A minibinder against the transcriptional regulator SarZ

The target was SarZ, a helix-turn-helix transcriptional regulator from Verrucomicrobiota, and the starting binder was a helical protein of 67 residues.

Target sequence: MKVGSVMAMAKIYQHSGSHLFLLMWKASRAVMTYDQASIGQSGFSSLSDFAVLEVLLHKGSLPVNTIGEKVMLTSGSITTAVQRLEKKELVRREKSAEDARVVHVHLTETGRALIEEAFEAHSANLDQLFETFEIKEREQFAALMRKIGQRAEALKP

Starting binder: MPLHFSEEEIEMMAKAYLKFQKGSGSPVTDEDVEKFKAMLKSSGPEILELAKFFLLFFIRFNARDDD

Predicted complex (target, then binder):
Amino acid sequence: MKVGSVMAMAKIYQHSGSHLFLLMWKASRAVMTYDQASIGQSGFSSLSDFAVLEVLLHKGSLPVNTIGEKVMLTSGSITTAVQRLEKKELVRREKSAEDARVVHVHLTETGRALIEEAFEAHSANLDQLFETFEIKEREQFAALMRKIGQRAEALKP
Amino acid sequence: MPLHFSEEEIEMMAKAYLKFQKGSGSPVTDEDVEKFKAMLKSSGPEILELAKFFLLFFIRFNARDDD
């Protein structure tokens, strides 16, 4: 029986490790799509503009090349992106006193205010994903995510 | 129908993939990125969309991870 065989296969895989992995994958894709749409509401014209400002917000001032490594740009392209943000007065560049070839990038007061506001709105959109979860459900979710991550690391040699 | 990825986005996608592929071993050079960028542009839309999702996970991790 074709239907009976399909039902038996479904019953074997229900909540199996393979099934749970596929659920995690599907959920991750859906959440990342939502995350990107939320960032899109911030009015930044490029993915790299938001990414550079976000890195500076969370990590503080950084050398230009370090920013490039974190946002996945080549050395030439990160220089161009920083120049673009500097022209918008969102960042400023400062040569290292120790090595003039090293240039640090700082958020300006205007740039910090802009990215803080955008990230706060973005965080509110992410919180909205969990509005239907009670506090205990959120706690369980966090605990289960940590549990499976820690288990995977422990079983790996 | 061509995908709507900027030149900069394709570069970011290419670098993210190469860093994942190489792991902790060798650094990814600008030349490596340019060569793979050309190959990525000739890929089908499903591969490009997957590369973008991979990129997005990495840049969020890099921005929010404790150093």
């Amino acid at each position: 029986m074709k239907v009976g065989s399909v039902m038996a296969m479904a019953k074997i895989y229900q909540h199996s490790g393979s099934h749970l992995f596929l659920l995690m994958w599907k959920a991750s894709r859906a959440v990342m799509t939502y995350d990107q749409a939320s960032i899109g509401q911030s009015g930044f014209s490029s993915l790299s503009d938001f990414a550079v400002l976000e890195v500076l917000l969370h990590k503080g001032s950084l050398p230009v090349n370090t920013i490039g490594e974190k946002v996945m740009l080549t050395s030439g392209s990160i220089t161009t992106a920083v120049q673009r943000l500097e022209k918008k007065e969102l960042v400023r560049r400062e040569k290292s006193a120790e090595d003039a070839r090293v240039v640090h990038v700082h958020l300006t007061e205007t740039g910090r205010a802009l990215i803080e506001e955008a990230f706060e709105a973005h965080s509110a959109n992410l919180d909205q994903l969990f509005e239907t979860f009670e506090i205990k459900e959120r706690e369980q979710f966090a605990a289960l995510m940590r549990k499976i991550g820690q288990r995977a690391e422990a079983l790996k040699p | 129908m061509p995908l709507h990825f900027s030149e900069e986005e394709i570069e970011m996608m290419a670098k993210a993939y190469l860093k994942f592929q190489k792991g902790s071993g060798s650094p990814v050079t600008d030349e490596d990125v340019e060569k793979f960028k050309a190959m990525l542009k000739s890929s089908g839309p499903e591969i490009l969309e997957l590369a973008k999702f991979f990129l997005l996970f990495f840049i969020r991790f890099n921005a929010r991870d404790d150093d």

The site on the target was largely helical. It combined nonpolar residues, including M32, L47, A51 and V71, with a loop running from M72 to T74 and charged residues such as E54, K70 and R84. All structures and outcomes described here are unverified predictions from a structural model. Each variant was made from, and compared with, the current lead, which at first was the starting binder.

As for E9R/I59A, the binder was predicted to bind far worse, and no reliable pose emerged. In the current lead, binder E9 only grazed target L47, whereas I59, on helix 3, rested against target L47 and V71. Alanine would probably leave that nonpolar patch underfilled, although the charge reversal at position 9 may also have mattered.

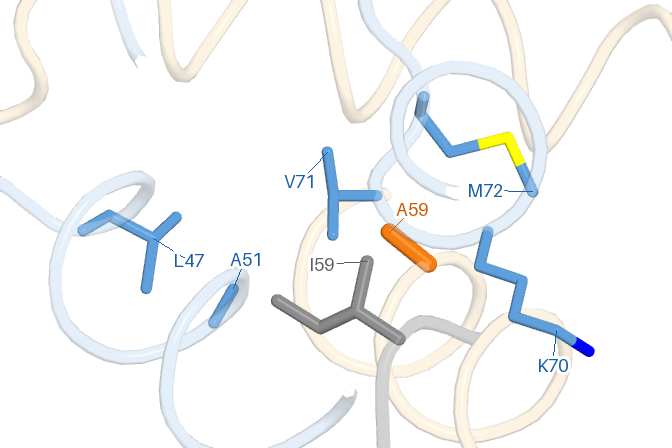
I59A laid onto the earlier design's pose near target L47, A51 and V71, with the old side chain gray, the new one orange and target residues blue. Each close-up shows one of several predicted models, with close polar atoms joined by dashes; the description keeps to bonds found in a majority of the models.

Grafting F58H/I59Y/D66K onto the current lead loosened its predicted grip. Binder H58 still met target M72, and position 66 remained peripheral. The tyrosine at 59 touched target A51 and hydrogen-bonded to target E54, but gave up the isoleucine's contacts with L47 and V71, while binder A63 lost its packing. A large polar ring may have suited this patch poorly.

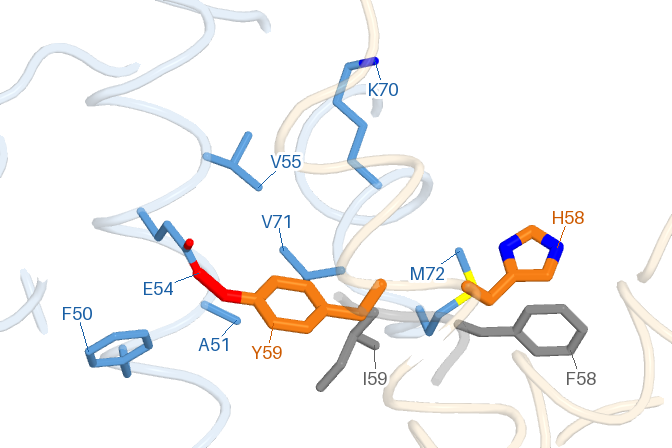
I59Y and F58H with target A51, E54, V71 and M72.

Had E11D/K15G/A63V been made, binding would probably have been severely compromised. The model could not place this variant with confidence. On helix 1, binder E11 had hydrogen-bonded to target T74 and S77, and K15 had paired with target E69 and touched M72 and L73. Aspartate shortens the reach, and glycine removes a side chain while destabilizing a helix. Valine also added bulk where binder A63 met target E54 and V55.

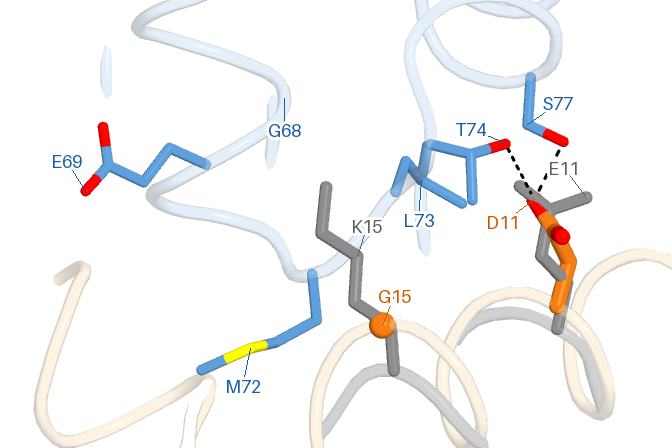
E11D and K15G with target E69, M72, L73, T74 and S77.

When E11D/A16V/N62V was introduced, predicted binding weakened sharply, again without a dependable pose. Binder A16 had lain against target M72, and N62 had made a hydrogen bond to the backbone of target K70 that a valine side chain cannot form. The recurrence of E11D cast suspicion on the shorter acid without isolating it.

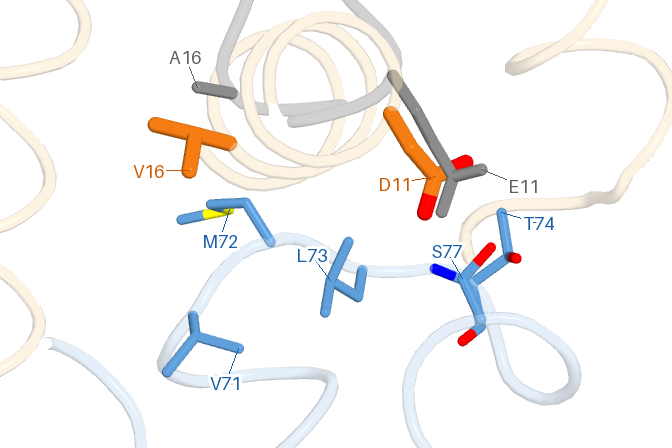
E11D and A16V laid onto the earlier design's pose near target M72, T74 and S77.

With K15Y/I59L, the binder ended up binding better in the model. Binder Y15 lay against target M72 and L73, giving up the lysine's backbone hydrogen bond, and the salt bridges from binder positions 15 and 19 to target E69 disappeared. Binder L59 kept target L47 and V71 and also reached A51. Better nonpolar fit plausibly outweighed the lost polar bonds, though neither replacement could be credited alone. This variant became the current lead.

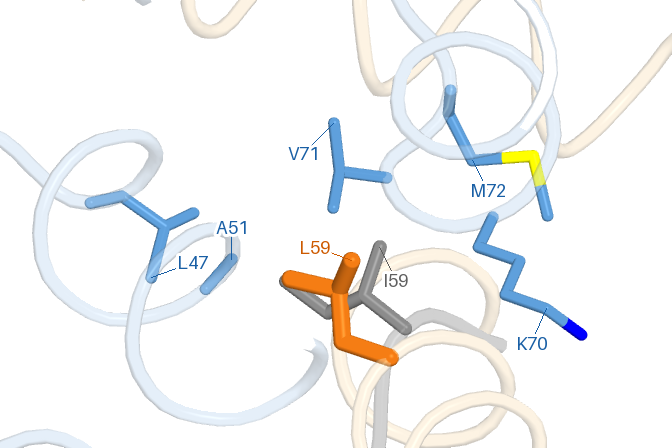
I59L with target L47, A51 and V71.

Adding D30A/K52L to the current lead left its modelled grip about the same. On helix 2, binder A30 still touched target T74 but lacked the aspartate's hydrogen bonds to S75, which therefore seemed dispensable. Binder K52 had only brushed target Q36 and L47, and leucine found no lasting partner. The pair was not retained.

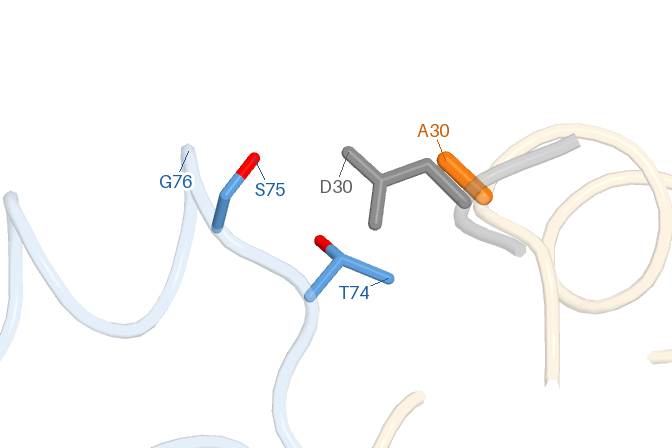
D30A with target T74, S75 and G76.

If E11P/F57S/D65N had been made, binding would likely have suffered greatly, and no credible pose was found. Proline could not supply the hydrogen bonds from binder E11 to target T74 and S77, and would tend to distort helix 1. Binder F57 had no regular target partner but might have supported the fold, while D65 had held target K59 through its backbone.

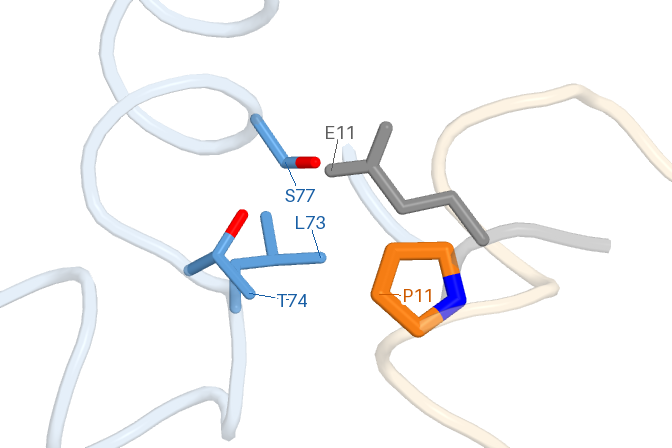
E11P with target L73, T74 and S77.

Once M39K/L56M/D65E was introduced, predicted binding improved. Binder M56 lay against target M32, Q36 and L47, just as leucine had. Binder E65 kept the backbone hydrogen bond to target K59, and position 39 stayed clear of the target. Flexible methionine may have fitted more comfortably, but the contacts did not explain the gain. All three replacements passed into the current lead.

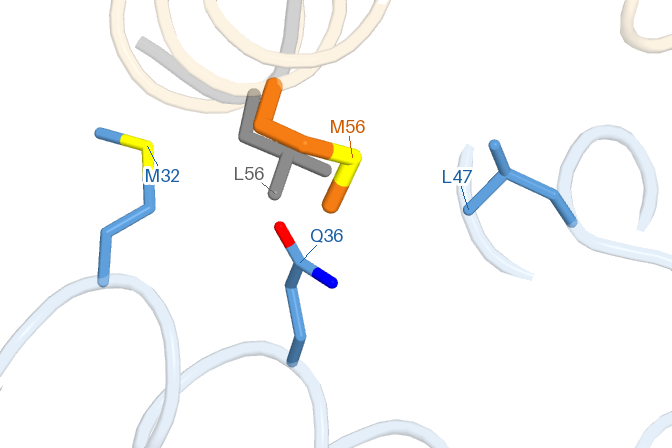
L56M with target M32, Q36 and L47.

As for E11A/R60M/R64A, the computed binding was far worse. Binder A11 lost the hydrogen bonds to target T74 and S77. On helix 3, binder R60 had formed salt bridges with target D35 and E54, and R64 had paired with E54 and leaned on target F119; their uncharged successors kept none of this. Polar anchors on both helices vanished together, so the cost could not be apportioned.

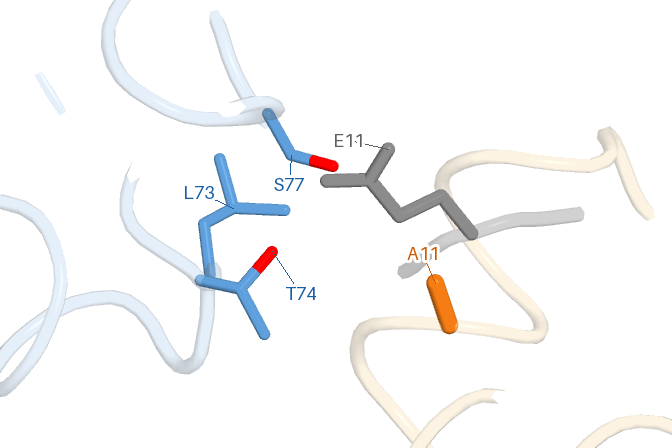
E11A with target L73, T74 and S77.

Grafting R60H/A63I/R64H onto the current lead weakened its predicted hold. Binder H60, shorter than arginine and mostly neutral, lost the salt bridges to target D35 and E54. Binder H64 hydrogen-bonded to E54 and touched target H58 and F119, while I63 added target A51. Yet binder M12, K19 and L55 all lost target M72, suggesting that the binder had shifted on the site.

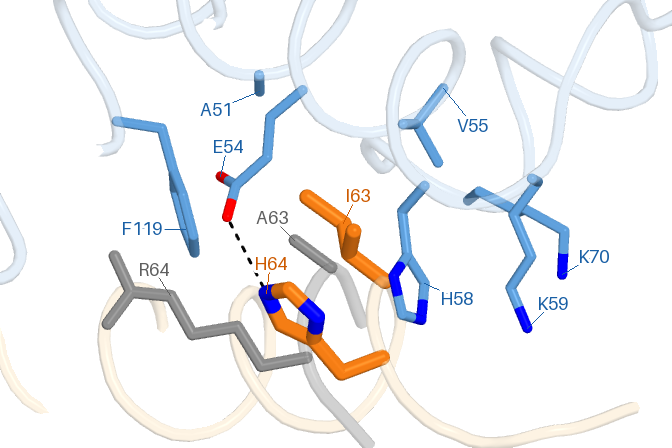
R64H and A63I with target A51, E54, V55, H58 and F119.

Had D30Q/R64Y/D67S been made, binding would probably have been little affected. Binder Y64 traded the salt bridge with target E54 for a hydrogen bond and lay against target H58 and F119, so ring packing may have compensated for the charge. Binder Q30 lost the bonds to target S75, and S67 the salt bridge to target K70, with no evident net cost. The current lead stood.

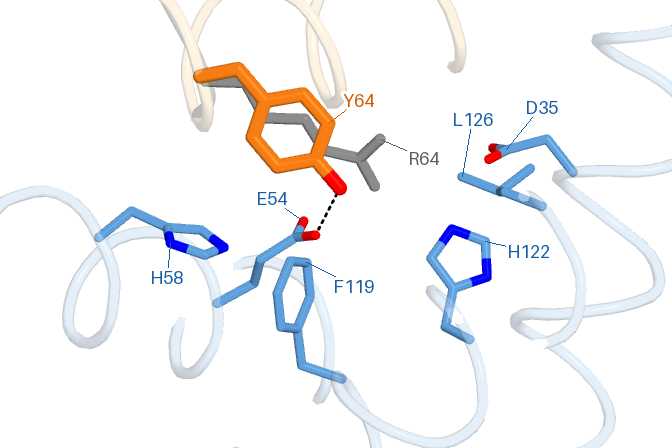
R64Y with target E54, H58 and F119.

When E11Y/Y15A/A63W was introduced, predicted binding fell steeply and the binder had no trustworthy placement. The variant removed both the glutamate that engaged target T74 and S77 and the ring that covered target M72 and L73. It also put tryptophan where a mere methyl group had met target E54 and V55. Lost contacts or crowding could each have been responsible.

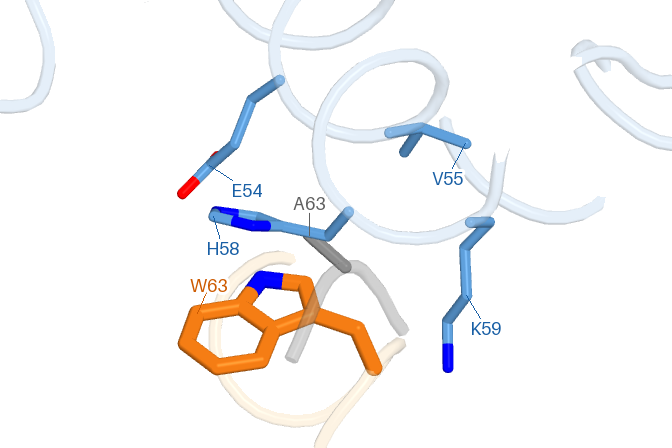
A63W laid onto the earlier design's pose near target E54, V55, H58 and K59.

With E8N/E11Q/Y15H, the binder ended up binding far worse in the model. Binder Q11 preserved the hydrogen bonds to target T74 and S77, so these alone were not enough. Binder N8 touched target L73 but lost the glutamate's hydrogen bond to target S48 and salt bridge to R84. Binder H15 kept only target M72, and M12 lost target L47 and M72. Loss of negative charge, of packing, or of both probably lay behind the decline.

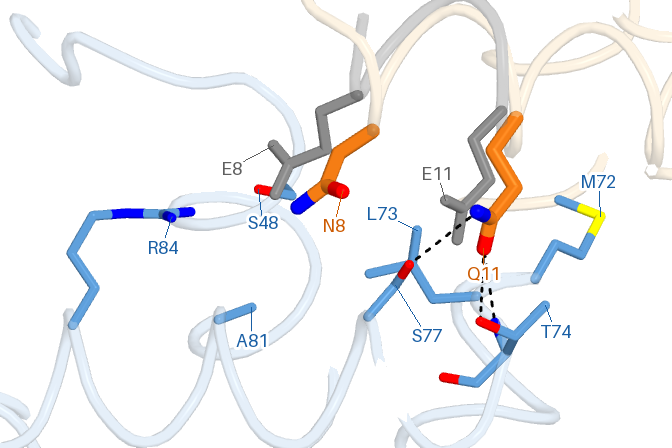
E11Q and E8N with target S48, L73, T74, S77 and R84.

Placing E8R/E11A on the current lead greatly loosened its predicted grip. Binder R8 rested on target S48 but brought a positive charge close to target R84, where there had been a salt bridge. Binder A11 again lacked the bonds to target T74 and S77, and V33 slipped off T74. Repulsion probably compounded the missing hydrogen bonds.

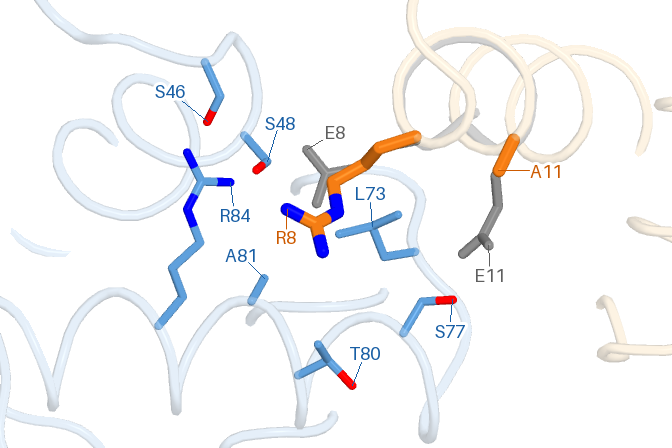
E8R and E11A with target S48, S77 and R84.

If A16V/L59R had been made, binding would likely have been badly compromised. Binder V16 still touched target M72. Binder R59 kept target L47 and A51 but lost V71, and it formed a salt bridge with target E54 as binder R60 lost its own. The new charge thus seemed only to displace an existing pairing while intruding on a nonpolar patch, although valine may have shared the blame.

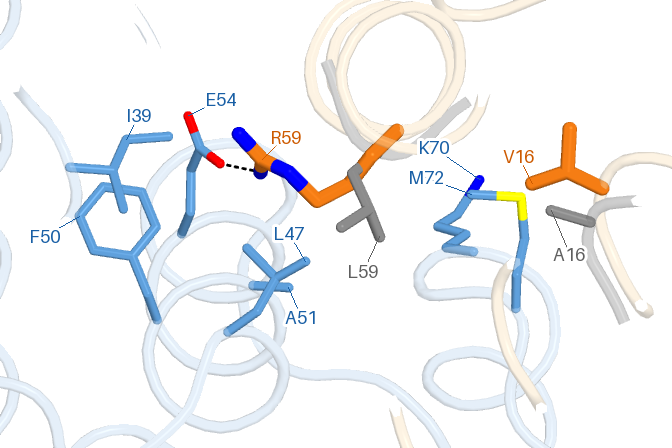
L59R and A16V with target L47, A51, E54 and M72.

When E8D/R64Y was introduced, predicted binding stayed about the same. Binder D8, though shorter, kept the hydrogen bond to target S48 and the salt bridge to R84, suggesting that charge mattered more than length there. Binder Y64 again hydrogen-bonded to target E54 and lay against target H58 and F119. Neither replacement was carried forward.

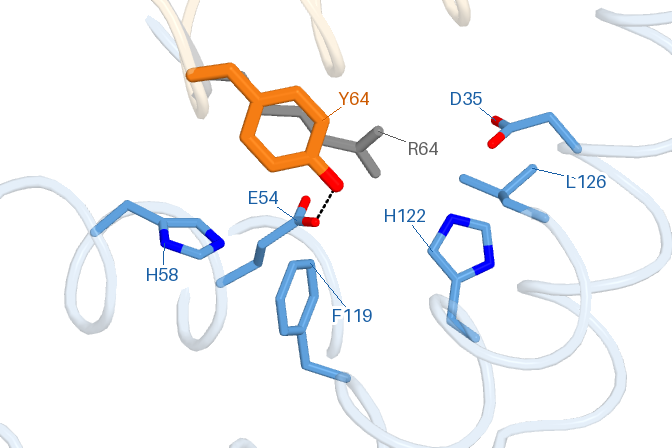
R64Y with target E54, H58 and F119.

As for A16G/N62S/A63I, the binder was expected to bind worse. Binder G16 scarcely reached target M72, and S62 kept the backbone hydrogen bond to target K70 but lost the packing against it. Binder I63 added target A51 while M12, K19 and L55 lost target M72, as in the earlier variant containing A63I. Bulk at 63 may have levered the binder away from M72, but it was never tested alone.

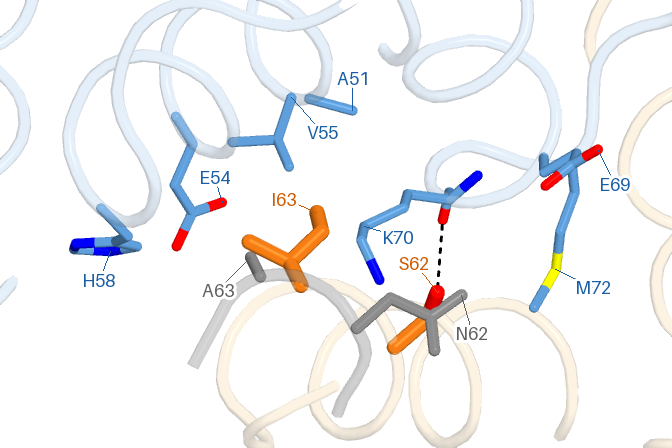
A63I and N62S with target A51, E54, V55, K70 and M72.

Grafting K19H/F53Y onto the current lead left its predicted grip essentially unchanged. Binder H19 touched target M72 as lysine had, and Y53 met target M32 as phenylalanine had. The histidine ring and the added hydroxyl brought no new interaction, and the pair was set aside.

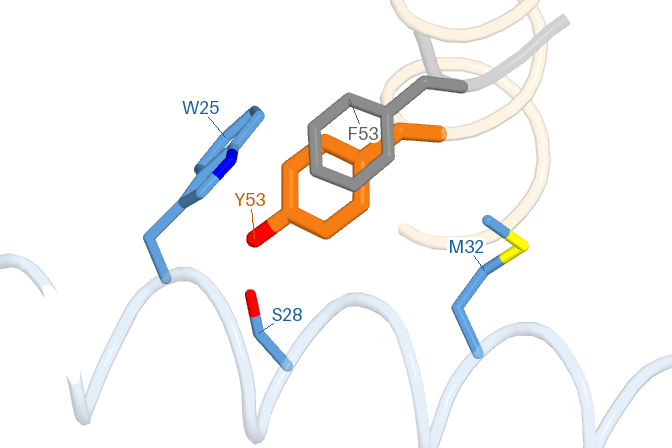
F53Y with target W25, S28 and M32.

The best design overall carried K15Y/M39K/L56M/I59L/D65E. It was predicted to bind far better than the starting binder, with a confidently modelled interface.

Final binder: MPLHFSEEEIEMMAYAYLKFQKGSGSPVTDEDVEKFKAKLKSSGPEILELAKFFLMFFLRFNAREDD

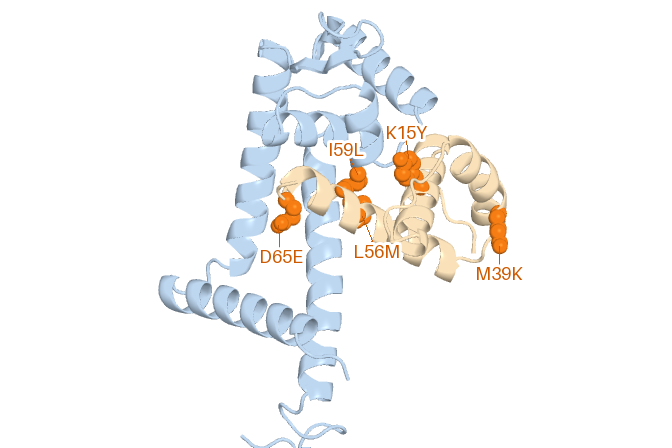
The whole final complex, with the target pale blue, the binder pale orange and side chains that differ from the start as orange spheres.

Taken together, the predictions favored a nonpolar center flanked by well-matched charges. Leucine at binder position 59 covered target L47, A51 and V71. Binder M12 and Y15 covered target M72 and L73, with A16, L55 and F58 also meeting M72, while F53 and M56 lay against target M32. Around this center, the preferred side chains were an acid at binder position 8 for target S48 and R84, glutamate at 11 for target T74 and S77, and arginine at 60 for target D35 and E54. Arginine or tyrosine served at 64, beside target E54 and F119, and binder positions 19, 30, 52, 53 and 67 tolerated the replacements tried.

The predictions argued against a positive charge at binder position 8, any of the tested departures from E11 or R60, and a tiny, charged or bulky polar residue at 59. They also favored keeping alanine at 16 and 63 and asparagine at 62, beside target K70. Because replacements always came in groups, these preferences remained inferences, most consistently supported at position 11, where every variant that replaced glutamate was predicted to bind far worse.